# Fitting a nanobody to a Cupriavidus DUF465 protein

The target was a DUF465 domain-containing protein from Cupriavidus: MHPALEVTRNIEEDLEDLDETDQAIERLGKRIDAQQQRIAHLKRDGIASETAEQIRANMCDSLKELIMHRALVMHAITYRH

The starting binder was a nanobody, numbered sequentially along its chain: QVQLQESGGGLVQPGGSLRLSCAASGSISSFSEVGWYRQAPGKQREQVATILGDGEIYYADSVKGRFTISRDNAKNTVYLQMNSLKPEDTAVYYCNADTGTPDGEVEYSWGQGTQVTVSS

The target's site ran along helices, from R31 through R38 and L42, and from T51 to M59, with a loop at G46 to A48. All structures and binding effects here were model predictions, and experiments might disagree. Each step made swaps in the working design, the best binder so far.

## D to N at position 54, G to L at position 104

Binder D54, in CDR2, formed a salt bridge with target R31, while G104, in CDR3, grazed target A34 and Q37. The variant showed far poorer predicted binding, with no reliable pose. Lost charge or added bulk could have been responsible.

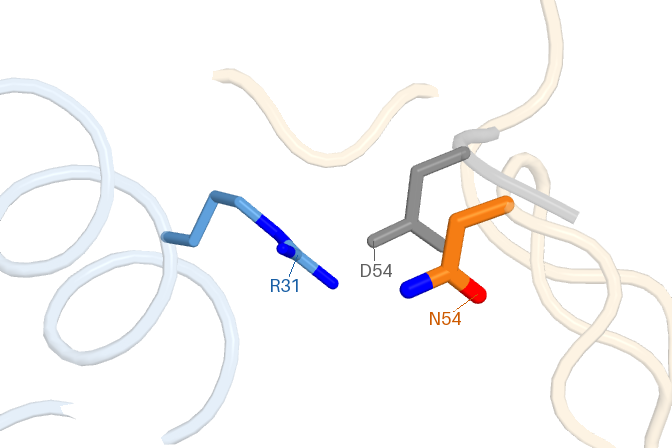
D to N at position 54 beside target R31, with the old side chain gray, the new orange and the target blue. These views use one predicted model apiece and draw its polar contacts as dashes; a bond that most other predictions lack is treated as absent in the text.

## E to F at position 33, E to P at 56, Y to H at 58, E to Q at 105

Binder E33, in CDR1, paired with target R38, and Y58, in CDR2, lay against target I55 and N58. The other two glutamates brushed target R31 and Q37. With these swaps, predicted binding came out far weaker, and no convincing complex emerged. Removing so much negative charge probably suited this arginine-bearing site badly.

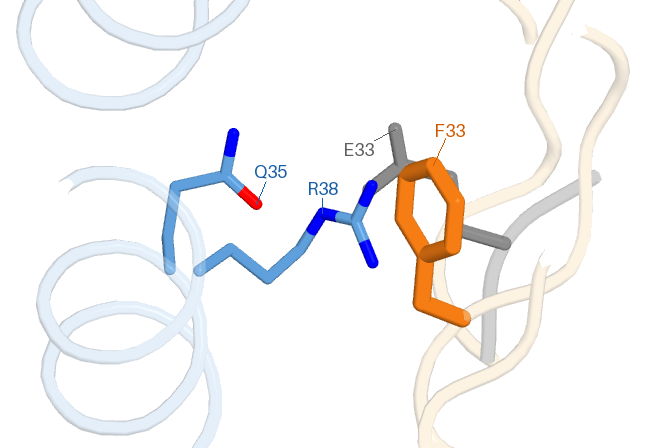
E to F at position 33, with target Q35 and R38.

## E to Q at position 33, D to L at 54, Y to L at 58, Y to E at 108

Here we changed E33, D54 and Y58 again, plus CDR3's Y108, which touched target H41 and hydrogen-bonded to target D45. The variant's predicted affinity seemed lower than the working design's. Q33 hydrogen-bonded to target Q35 and R38, but the salt bridges to both target arginines vanished and E108 scarcely reached H41. Those losses likely added up.

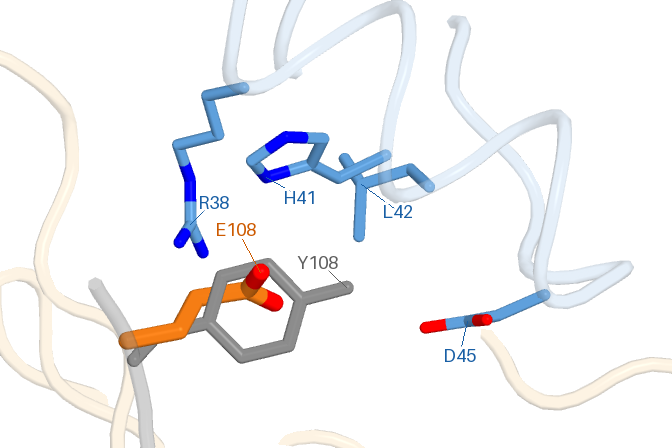
Y to E at position 108, with target R38, H41, L42 and D45.

## T to R at position 50, Y to L at position 58

In CDR2, T50 skimmed target I55, which Y58 also covered. This variant showed much poorer computed binding and no trustworthy pose. A long, charged arginine may have fitted badly there, though the lost ring could also have mattered.

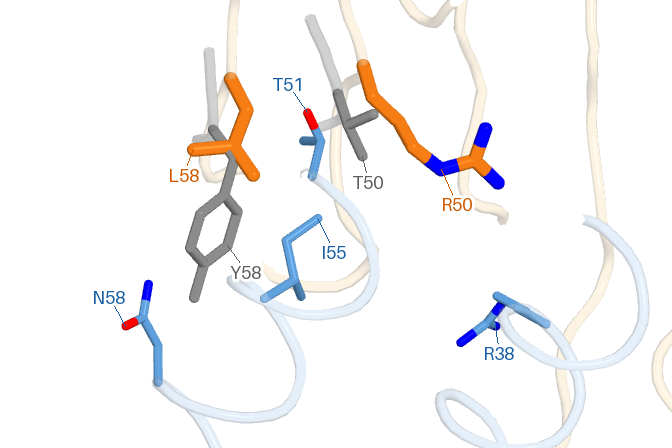
Y to L at position 58 and T to R at 50, with target R38, T51, I55 and N58.

## L to Y at position 52

Binder L52, in CDR2, lightly touched target R31, I55 and M59. With tyrosine, modelled binding came out weaker. The ring met target R31, A34 and M59 and hydrogen-bonded to Q35, but the binder shifted, and its framework Y37 and Q44 left target I47. Accommodating the ring apparently cost contact at the loop.

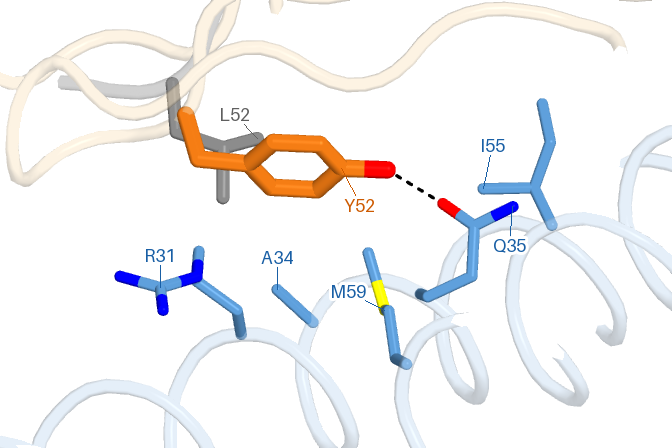
L to Y at position 52, with target R31, A34, Q35, I55 and M59, the old binder laid onto the new pose.

## L to Y at position 52, D to N at position 98

The same swap came with one at CDR3's D98, a salt-bridge partner of target R38. Predicted affinity again appeared lower than the working design's. N98 held no lasting contact, and the pose shifted again, suggesting that tyrosine was still displacing the binder.

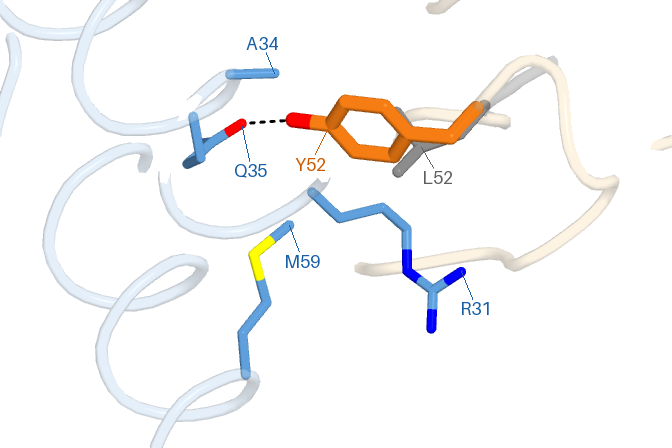
L to Y at position 52, with target R31, A34, Q35 and M59, the old binder laid onto the new pose.

## E to P at position 33

This step changed only the glutamate paired with target R38. The proline variant showed far poorer predicted binding, without a dependable pose. Proline lacks a polar side chain and constrains the backbone, so it may have distorted CDR1.

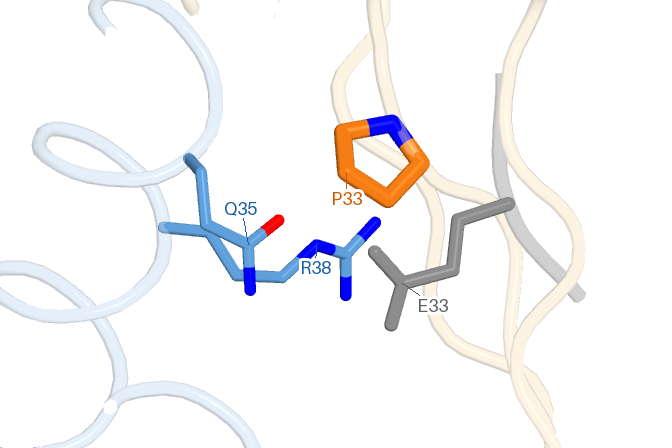
E to P at position 33, with target Q35 and R38.

## T to N at position 50, D to A at 54, D to L at 98, Y to N at 108

These binder residues had met target I55, R31, R38 and H41, respectively. With all four swaps, computed binding came out much weaker, and the binder found no credible placement. Losing both aspartates and the ring probably removed too much support.

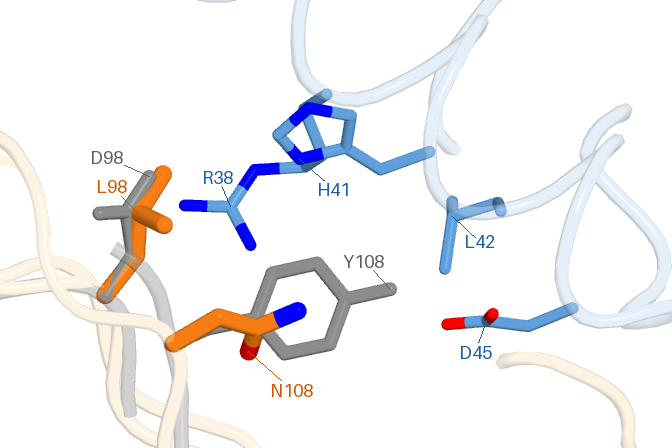
Y to N at position 108 and D to L at 98, with target R38, H41, L42 and D45, the variant laid onto the earlier pose.

## D to G at position 98, Y to N at position 108

Binder D98 bridged to target R38, and Y108 engaged target H41 and D45. The variant's expected affinity seemed lower. G98 hardly reached the arginine, and N108 hydrogen-bonded to it instead, apparently too little to replace the bridge and the packing.

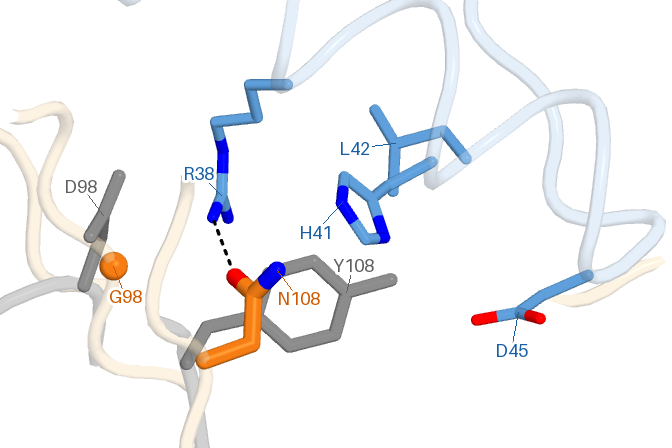
Y to N at position 108 and D to G at 98, with target R38, H41, L42 and D45.

## V to I at position 106, Y to I at position 108

In CDR3, V106 rested on target Q37, R38 and H41, beside Y108. The double isoleucine variant showed better predicted binding and became the working design. I106 also reached target A34, while I108 stayed on H41. Nonpolar packing along the helix seemingly outweighed losing the hydrogen bond to target D45 and binder D98's salt bridge, though neither swap was tested alone.

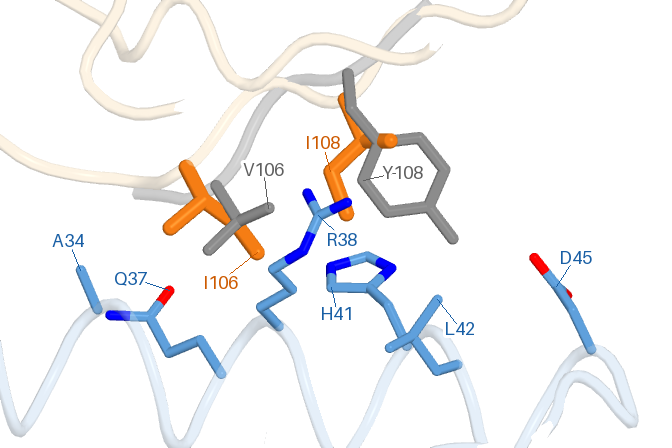
V to I at position 106 and Y to I at 108, with target A34, Q37, R38, H41, L42 and D45.

## E to N at position 33

Binder E33 still paired with target R38. With asparagine, predicted binding came out stronger, and we carried the swap forward. N33 hydrogen-bonded to target Q35 and still leaned on R38, while binder D98 regained its bridge. The shorter, neutral side chain perhaps left the arginine free for that aspartate.

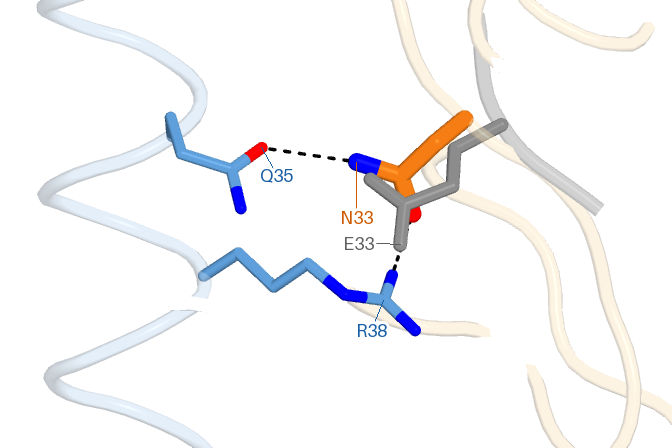
E to N at position 33, with target Q35 and R38.

## G to T at position 104, I to S at position 106

Binder G104 grazed target Q37, and I106 covered target A34, Q37 and R38. Modelled affinity appeared far below the working design's. T104 made no stable contact and S106 only brushed the helix, so lost nonpolar surface was a likely cause.

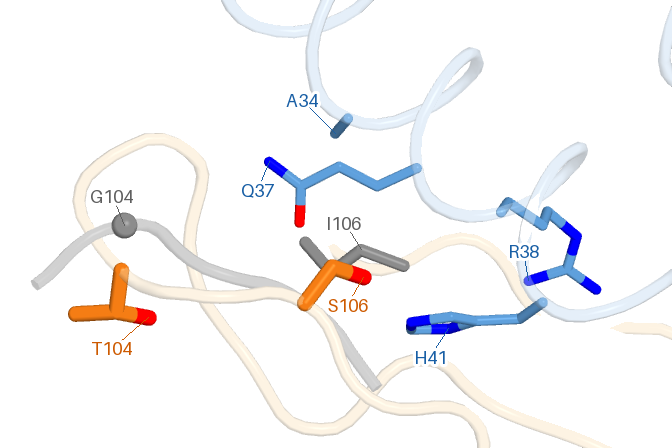
I to S at position 106 and G to T at 104, with target A34, Q37, R38 and H41.

## S to P at position 32, L to H at 52, N to S at 96, D to E at 98

CDR1's S32 had no regular partner, L52 now rested on target I55, and CDR3's N96 and D98 held target R38. The variant showed much poorer predicted binding. E98 kept the bridge, but S96 let go, P32 and H52 made only glancing contact, and N33 lost target Q35. The damage was probably shared.

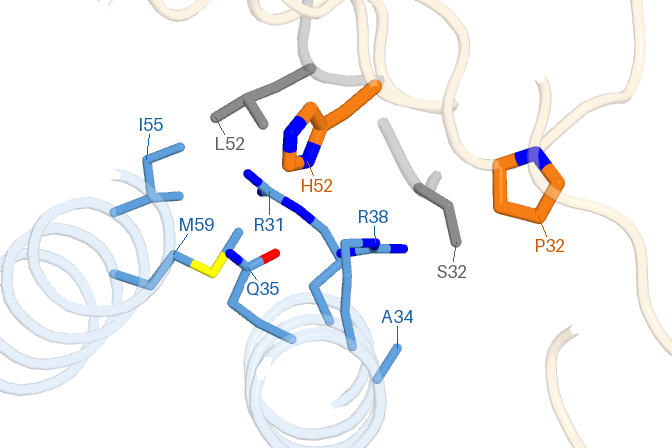
L to H at position 52 and S to P at 32, with target R31, A34, Q35, R38, I55 and M59.

## S to T at position 32, N to D at 33, L to G at 52, Y to F at 58

Binder S32 was unengaged, N33 held target Q35, and L52 and Y58 covered target I55, with Y58 also hydrogen-bonding to target N58. With these swaps, computed binding came out far weaker. D33 bridged to target R31 and F58 found broad packing, but the binder moved, and its Y37 and R45 left the target's loop. The new contacts apparently could not replace that anchor.

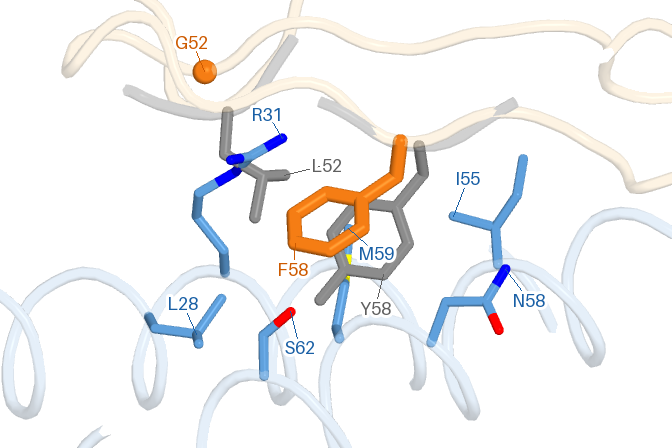
Y to F at position 58 and L to G at 52, with target L28, R31, I55, N58, M59 and S62, the old binder laid onto the new pose.

## Y to R at position 58

This step changed only the tyrosine against target I55 and N58. Predicted affinity seemed much lower. Binder R58 still touched I55 but lost the hydrogen bond, and binder I108 and W110 slipped off target L42. A flexible, charged chain likely steadied the interface less well than the ring.

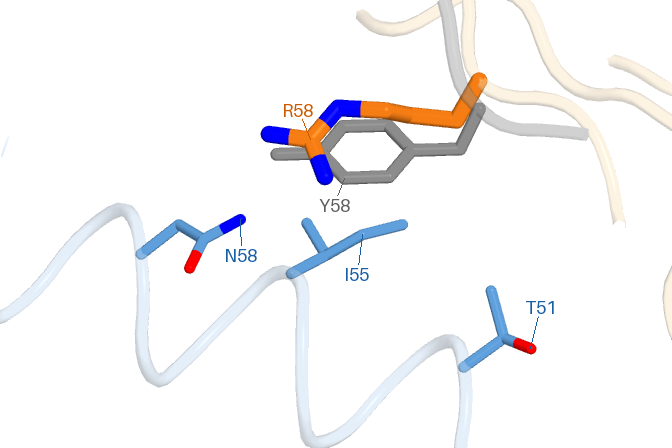
Y to R at position 58, with target T51, I55 and N58.

## F to A at position 31, S to L at 32, G to D at 53, I to L at 108

Binder F31 and S32, in CDR1, and G53, in CDR2, had no persistent contacts, while I108 lay on target R38, H41 and L42. The variant showed better predicted binding and became the working design. L32 settled against target R31, A34, Q35 and M59, and D53 bridged to R31. Binder A31 stayed clear, and L108 kept the same partners. The added packing and charge pairing plausibly helped, but no swap was isolated.

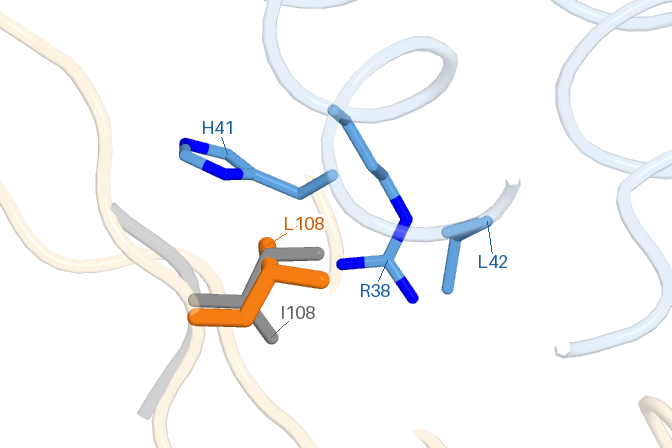
I to L at position 108, with target R38, H41 and L42.

## L to N at position 52, N to V at 96, D to E at 98, I to Y at 106

Binder L52 touched target I55, N96 and D98 held target R38, and I106 lay on target A34 and Q37. With these swaps, predicted binding came out far weaker. No reliable pose emerged, so contacts could not explain the drop.

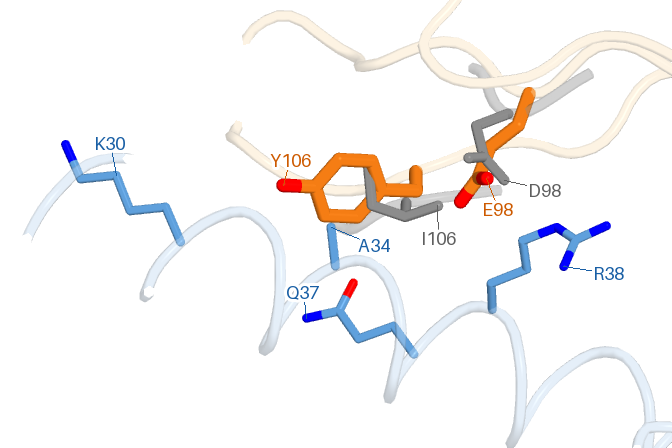
I to Y at position 106 and D to E at 98, with target K30, A34, Q37 and R38.

## What this target wanted

The best design carried A31, L32, N33, D53, I106 and L108. It had a confidently modelled interface and far better predicted binding than the start: QVQLQESGGGLVQPGGSLRLSCAASGSISSALNVGWYRQAPGKQREQVATILDDGEIYYADSVKGRFTISRDNAKNTVYLQMNSLKPEDTAVYYCNADTGTPDGEIELSWGQGTQVTVSS

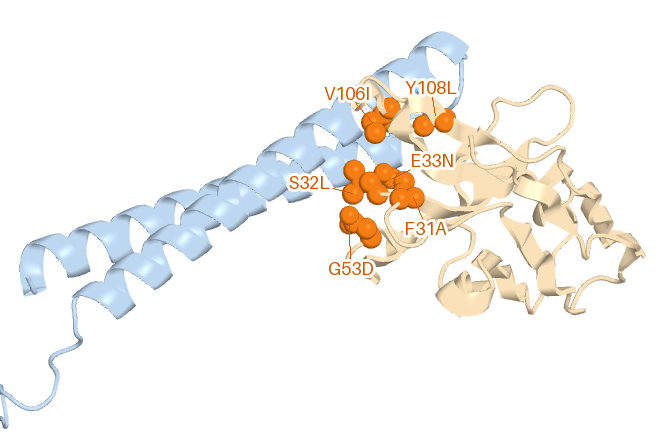
The final complex, target pale blue and binder pale orange, with side chains that differ from the start as orange spheres.

The predictions favored acidic partners for the target's arginines: binder D53 and D54 for R31, and D98, supported by N96, for R38. At binder position 33, they preferred a short, neutral amide reaching target Q35. They favored aliphatic side chains at binder positions 32, 52, 106 and 108, and tyrosine at 58 against target I55 and N58. Framework Y37, Q44, R45 and W110 held the target's loop around I47.

On their own, proline at binder position 33, tyrosine at 52 and arginine at 58 each weakened predicted binding. Combined swaps also argued, less directly, against stripping several acidic residues, making 106 or 108 polar, or gaining local contacts at the expense of the framework's hold on the loop.